# Computed redesign of a minibinder against a viral DUF3168 domain-containing protein

## Target and site

The target is a DUF3168 domain-containing protein from a viral metagenome; the sequence may be one domain of it.

Target sequence: MQIEQGLMTYLLAQSGITDLVGQRIFFVKAAQDVEKPYLVLTKVTGPRESSHDGASGLAHPRFQVSVFAETYAGAKVIALAVQAALEGYQGLMDEVYVDGVFYDDENDFYEDDTKLYHVASDYIIWHGE

The site centers on a target helix running from Y72 to A84, with D19 and L20 on a neighboring helix and P37 and E87 in loops. Much of it is hydrophobic, notably L20, V77, L80 and A81, while D19, K76 and E87 add charge around the greasy surface.

The binder is a 63-residue, three-helix minibinder.

Starting sequence: GGKNRAKFSEKALEIMAPYLREVLERLGPDSEKAIEIVEDFLEALAEYSPEAAEKLKEMLKSQ

Predicted starting complex, target first:
């Protein structure tokens, strides 16, 4: 949980991001009727996903940062603001020292049920256990 | 900070300019839909960085 909380704390400290989404950054699922735009953070897990490197002793979990916005342009700008803050970052995220953040992938969707554009960007965060 | 804003501007131009040029080419620069898409991106960029929005606007004119 320390790296998850570290990521949240780090993003909430970035004025470039909070100027766009306010404090609306959530783990896993946003609250019902939340104001737009907002971010959802998901730790990506699965049988093919590796999160630890035995040789270096570092963990490297994969996180998806999902932007939900009412326009496609808005979603892309916010996703890019997040990328600017995360990609290549080395330093503290709260109590966790991060050795590096790698931008891995991005996918764009339109959510018919909510009528929101969804830009999902994946990051690999290397840190000590 | 200023470092993140510089990285943002660099990536914004690298990613958005080719996309918007393709929109203008495929739909035509006078297309109402193409104009709407371009203006949406310029407006969204200006909320984060007016400087990035101006740079993108100039790049779209020069090409």
């Amino acid at each position: 949980m320390q790296i998850e909380q570290g990521l949240m704390t780090y993003l909430l400290a970035q004025s470039g991001i909070t100027d766009l989404v306010g404090q609306r950054i959530f783990f896993v699922k946003a609250a019902q009727d939340v104001e737009k735009p907002y971010l959802v953070l998901t730790k990506v897990t699965g049988p093919r996903e590796s999160s630890h490197d035995g040789a270096s002793g570092l963990a490297h979990p994969r996180f998806q940062v999902s932007v939900f916005a009412e326009t496609y342009a808005g979603a892309k700008v916010i996703a890019l603001a997040v990328q600017a803050a995360l990609e290549g970052y080395q330093g503290l995220m709260d109590e966790v020292y991060v050795d590096g953040v790698f931008y891995d992938d991005e996918n764009d969707f339109y959510e018919d049920d909510t009528k929101l554009y969804h830009v999902a960007s994946d990051y690999i965060i290397w840190h000590g256990e | 900070g200023g470092k993140n804003r510089a990285k943002f501007s660099e990536k914004a131009l690298e990613i958005m300019a080719p996309y918007l040029r393709e929109v203008l080419e495929r739909l035509g620069p006078d297309s109402e839909k193409a104009i709407e898409i371009v203006e949406d991106f310029l407006e969204a960029l200006a909320e984060y960085s007016p400087e990035a929005a101006e740079k993108l606007k100039e790049m779209l004119k020069s090409q």

Its helix 1 and helix 2 lie on the target, and the loop before helix 1 adds further contacts. Both the structures and the changes in binding described here are computed, not measured, and whether any of these designs binds in reality is unknown. Each step is judged against the parent sequence, the best design so far.

## Helix 1: positions 16 and 11

Step 1 is M16D. If tested, it is predicted to come out behind the parent sequence, by a plain margin. M16 sits on helix 1 and packs against target V77. With D16 the model settles on no reliable pose, so no replacement contact can be read. The likely reason is that a charged side chain suits this hydrophobic spot poorly. The parent stays as it was.

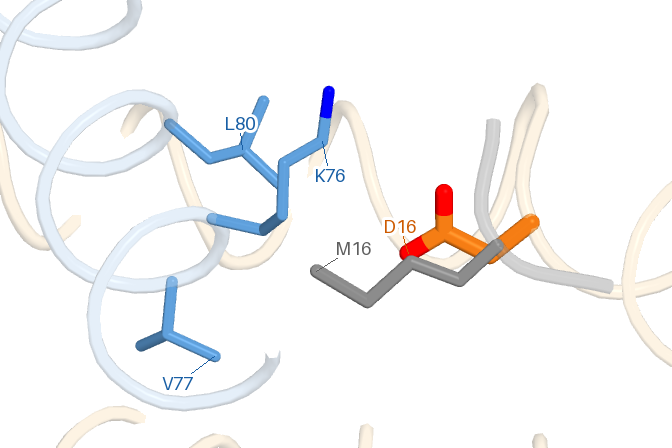
M16D near target residues K76, V77 and L80, with the old side chain in gray, the new one in orange and the target in blue. These views use one predicted model apiece and draw its polar contacts as dashes; the text follows the consensus of the predictions, so the two can differ.

Step 2 is K11E. What it does to predicted binding is weaken it, again plainly. K11, one helical stretch before M16, packs on target Q83 and forms a salt bridge with E87. E11 gives no dependable pose. It reverses the charge opposite E87, so repulsion probably replaces attraction. K11 is retained.

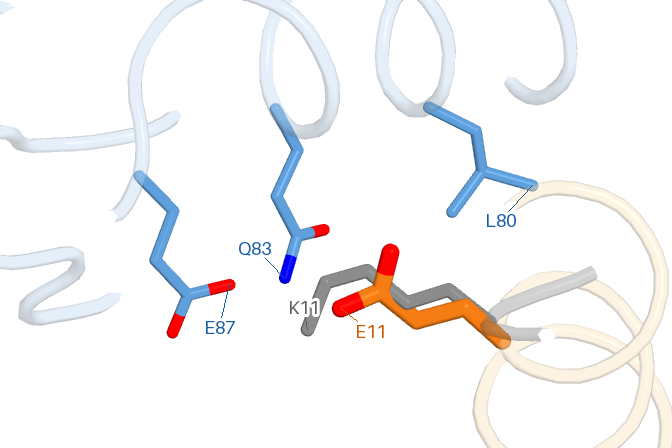
K11E near target residues L80, Q83 and E87.

## The N-terminal loop: position 6

Step 3 is A6I. Its predicted effect on binding, judged against the parent sequence, is a large improvement. A6 lies in the loop before helix 1 and has no steady contact with the target; I6 packs on D19 and L20. The pose shifts as well. F8 gains L20, and K11 now packs on A84 and hydrogen-bonds to the backbone of E87. In exchange, N4 loses its hydrogen bond to Q14, and K7 loses its packing on A84 and its hydrogen bond to that residue's backbone. The added hydrophobic surface against L20 plausibly outweighs these losses. A6I is carried forward, and the parent sequence now has I6.

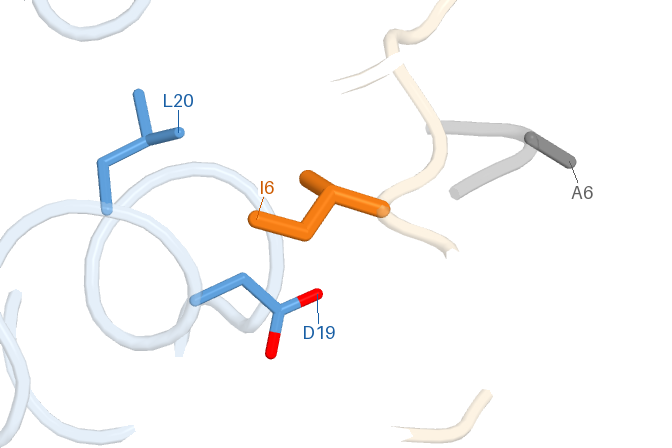
A6I near target residues D19 and L20, with the old binder laid onto the new pose.

## Helix 3: position 55

Step 4 is K55R. Assuming the binder acquires it, the complex is predicted to be much less stable. K55 is on helix 3 and has no steady target contact, and R55 yields no trustworthy pose. Both side chains are positively charged, and the contacts do not explain the size of the drop. K55 remains.

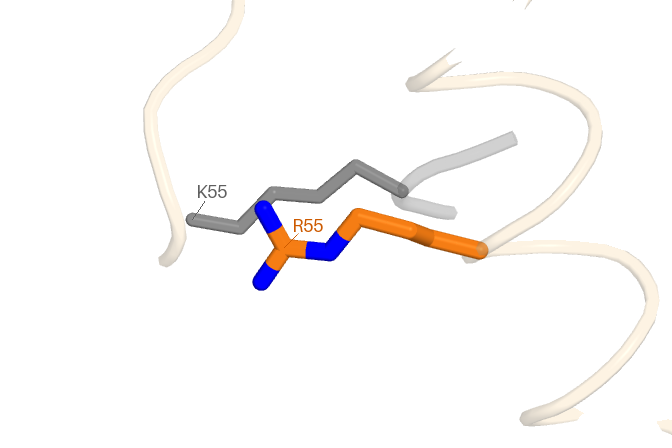
K55R on helix 3, with no target residue close enough to be drawn.

## The loop and the tyrosines: positions 6 to 19 and 48

Step 5 combines I6E + F8Y + A12K. Predicted affinity for the target is greatly reduced. In the parent, I6 packs on D19 and L20, F8 packs on L20 and V77, and A12 makes only marginal contact with A84. The triple variant has no confident placement. I6E would put an acid near the acidic D19, a probable handicap, but the three changes cannot be separated. None is kept.

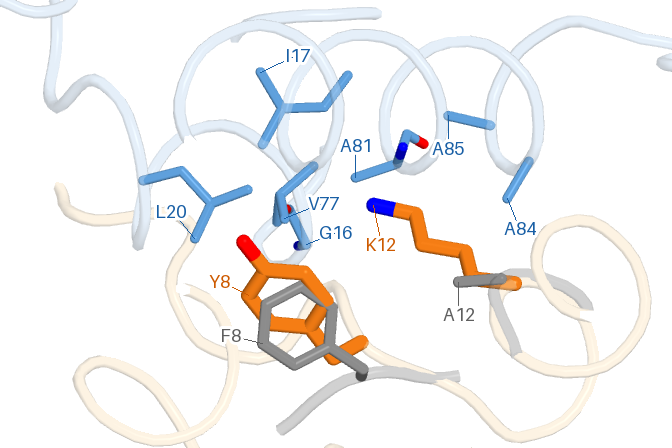
F8Y and A12K near target residues G16, I17, L20, V77, A81, A84 and A85, laid onto the earlier design's pose.

Step 6 is Y48F. If tested, it is expected to come out far behind the parent sequence. Y48, on helix 2, packs on both L20 and V77; F48 still packs on L20 but no longer on V77. The change removes only a hydroxyl, so the polar end of tyrosine seems to matter here, although no hydrogen bond from it is seen. Y48 stays.

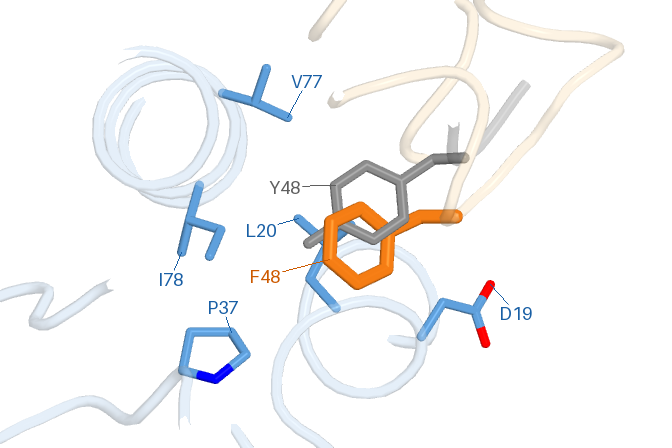
Y48F near target residues D19, L20, P37, V77 and I78.

Step 7 combines K11R + Y19F + Y48F. What this set does to modelled binding is weaken it severely. K11 packs on A84 and hydrogen-bonds to the backbone of A84 and E87, Y19 packs on K76 and L80, and Y48 covers L20 and V77. No clear pose emerges for the variant. Y48F is already predicted to be costly alone, which may account for part of the loss; the shares of the other two are unknown. The parent is unchanged.

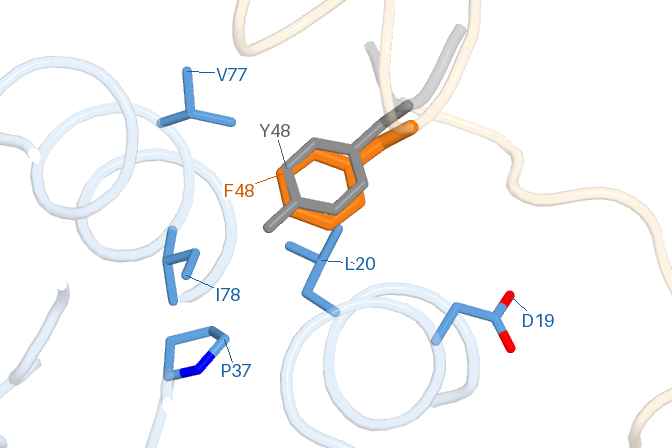
Y48F, from the K11R + Y19F + Y48F variant, near target residues D19, L20, P37, V77 and I78.

Step 8 combines K7D + Y19W + Y48S. The predicted effect on binding, relative to the parent sequence, is a large reduction. K7 only grazes D19, whereas Y19 and Y48 pack on K76 and L80 and on L20 and V77. The variant's pose is too uncertain to read. Serine is much smaller than tyrosine and would leave L20 and V77 less covered, one possible cause among three. All three original residues are retained.

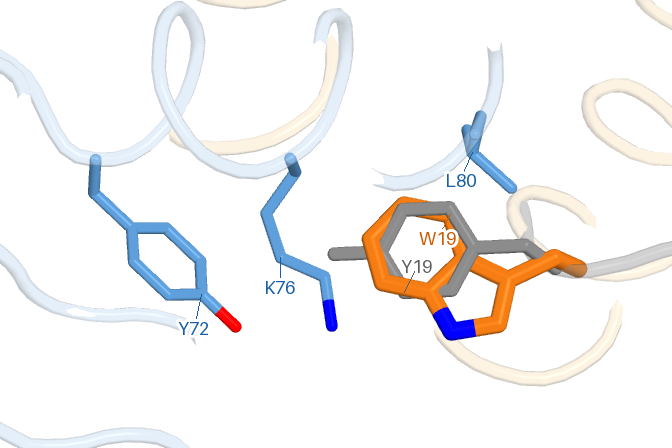
Y19W, from the K7D + Y19W + Y48S variant, near target residues Y72, K76 and L80.

Step 9 is K11R. Assuming the binder acquires it alone, the complex is predicted to be much less stable. R11 still packs on A84 and gains a salt bridge with E87, but the hydrogen bonds to the backbone of A84 and E87 disappear. The pose shifts, and Y48 loses V77. The positive charge is preserved, so the penalty more likely comes from the larger side chain disturbing the fit. K11 is kept.

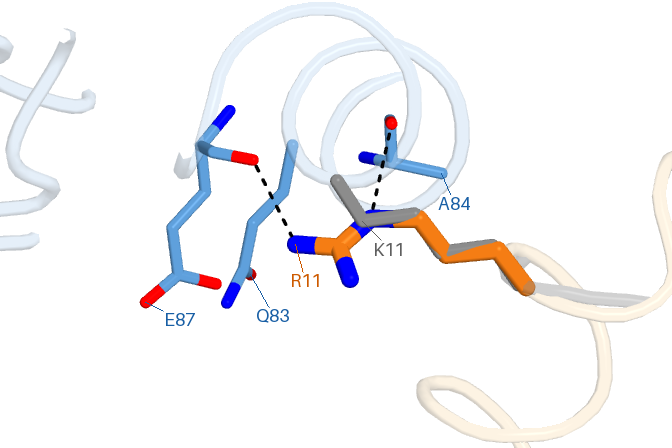
K11R near target residues Q83, A84 and E87.

Step 10 combines I6S + K7S + Y19W. Predicted affinity is again greatly reduced. S6 loses I6's packing on D19 and L20, while S7 grazes G16 instead of D19. W19 keeps K76 and L80 and adds Y72, and Y48 loses V77. The small, polar S6 probably gives up useful hydrophobic contact, and the extra contact from W19 does not rescue the set. The parent still stands.

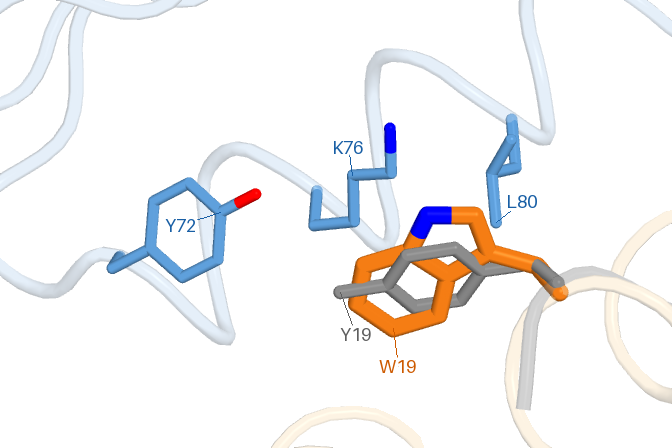
Y19W, from the I6S + K7S + Y19W variant, near target residues Y72, K76 and L80.

## Helix 2: position 41

Step 11 is F41M. If tested, it should, by prediction, come out far behind the parent sequence. F41 packs on K76, V77 and L80 from helix 2. M41 brings no confident pose. Methionine is hydrophobic but has no aromatic ring, which may be what this spot misses. F41 remains.

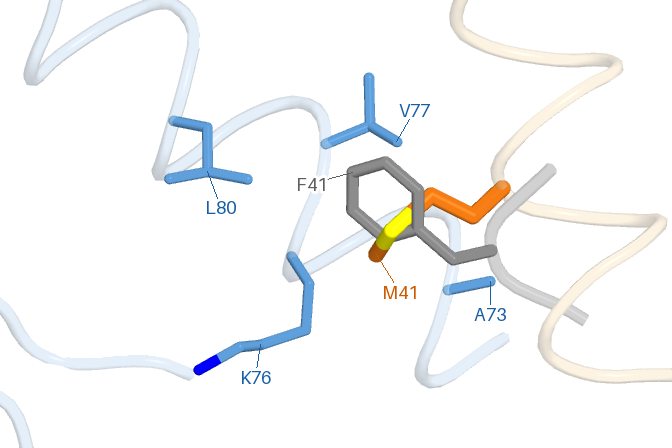
F41M near target residues A73, K76, V77 and L80.

Step 12 is F41W. What it does to computed binding is weaken it, by a large margin. The same F41 contacts with K76, V77 and L80 are at stake, and once more no pose is reliable. Tryptophan is aromatic but bulkier, so a ring alone appears insufficient; size probably counts too. F41 is retained.

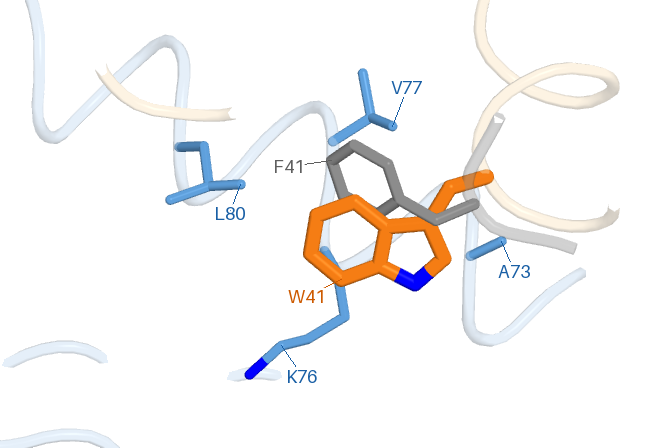
F41W near target residues A73, K76, V77 and L80.

## Helix 1: positions 12 to 16

Step 13 is A12I. Its predicted effect on binding is a large reduction against the parent sequence. A12 just grazes A84, and I12 leaves the model without a settled pose. Isoleucine is hydrophobic, so the problem is more likely its bulk than its polarity. A12 stays.

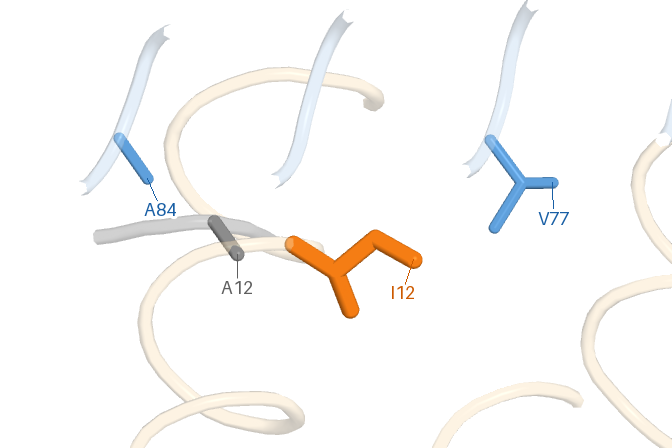
A12I near target residues V77 and A84, laid onto the earlier design's pose.

Step 14 combines A12R + I15V + M16L. Assuming the binder acquires all three, the complex is predicted to be much less stable. I15 packs on L80, Q83 and A84, and M16 on V77 and L80, beside the lightly touching A12. The variant has no readable pose. I15V and M16L keep hydrophobic character, while A12R adds both bulk and charge, a likely but unisolated cause. The parent is not altered.

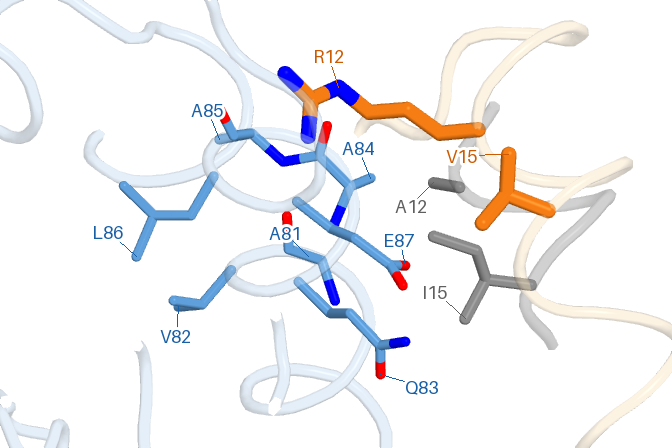
I15V and A12R near target residues A81, V82, Q83, A84, A85, L86 and E87, laid onto the earlier design's pose.

## Across helices 1 and 2: positions 11 to 48

Step 15 combines K11R + F41L + Y48F. Predicted affinity for the target is much reduced. The changes affect K11's contacts with A84 and E87, F41's with K76, V77 and L80, and Y48's with L20 and V77. No confident pose results. K11R and Y48F are each predicted to be harmful alone, so the outcome is unsurprising, but the part played by F41L stays open. None is adopted.

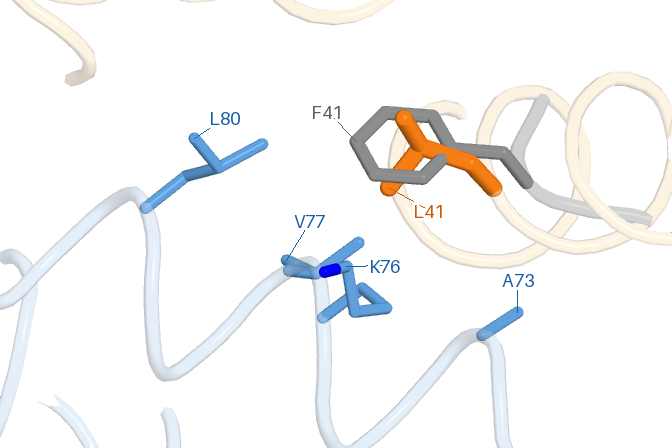
F41L, from the K11R + F41L + Y48F variant, near target residues A73, K76, V77 and L80.

Step 16 combines K11R + P18R + E47K. If tested, it is predicted to come out plainly ahead of the parent sequence. R11 keeps K11's packing on A84 and its hydrogen bonds to the backbone of A84 and E87, and adds a salt bridge with E87. R18 lightly touches Q83 and E87, where P18 had no steady contact; position 47 has none before or after. Added positive charge near E87 may help. K11R alone is predicted to hurt, so the gain depends on its companions, though which one matters is unresolved. All three changes enter the parent sequence.

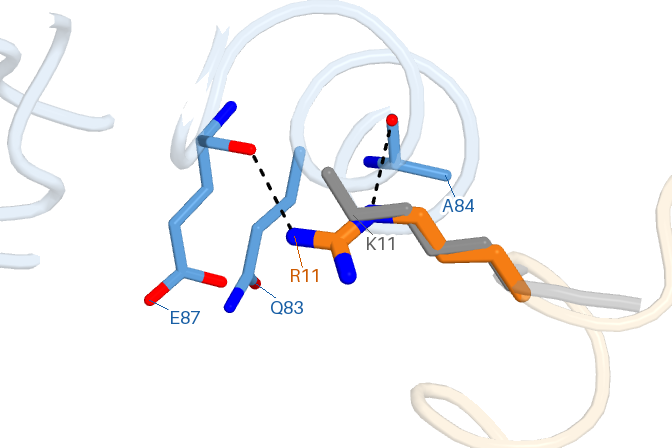
K11R, from the K11R + P18R + E47K variant, near target residues Q83, A84 and E87.

Step 17 is Y19Q. What it does to predicted binding is weaken it greatly. Y19 packs on K76 and L80; Q19 instead packs on F102 and hydrogen-bonds to W126, in a different pose altogether. Glutamine lacks the aromatic surface of tyrosine, which probably helps hold the original placement. Y19 is kept.

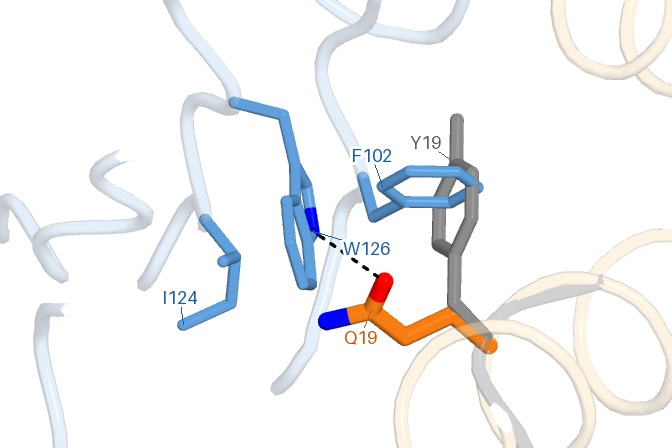
Y19Q near target residues F102, I124 and W126, with the old binder laid onto the new pose.

## Final design and what the site favors

The best design carries A6I + K11R + P18R + E47K and is predicted to bind far better than the starting sequence, with a confidently modelled interface.

Final sequence: GGKNRIKFSERALEIMARYLREVLERLGPDSEKAIEIVEDFLEALAKYSPEAAEKLKEMLKSQ

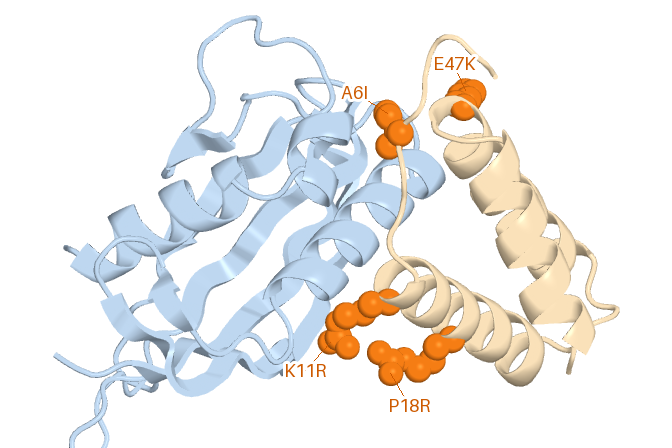
The whole final complex, with the target in pale blue, the binder in pale orange and the side chains that differ from the start as orange spheres.

The predictions favor a hydrophobic binder face against target L20, V77 and L80, bordered by positive charge near E87. At position 6, isoleucine is favored over alanine; serine and glutamate appear only in losing combinations. F8, I15 and M16 supply more of the hydrophobic contact. An acid at 16 is disfavored, while F8Y, I15V and M16L are untested alone.

Position 41 favors phenylalanine over both methionine and tryptophan. Position 48 favors tyrosine over phenylalanine, and position 19 favors tyrosine over glutamine; phenylalanine and tryptophan at 19 were tried only in combination. Position 12 is best kept small, as isoleucine alone is predicted to be costly.

Position 11 needs a positive charge facing E87, never an acid. Whether arginine beats lysine there depends on its surroundings: it is predicted to lose alone and to gain alongside P18R + E47K. Finally, K55 is a caution that a residue without target contact may still be sensitive to change, for reasons the contacts do not show.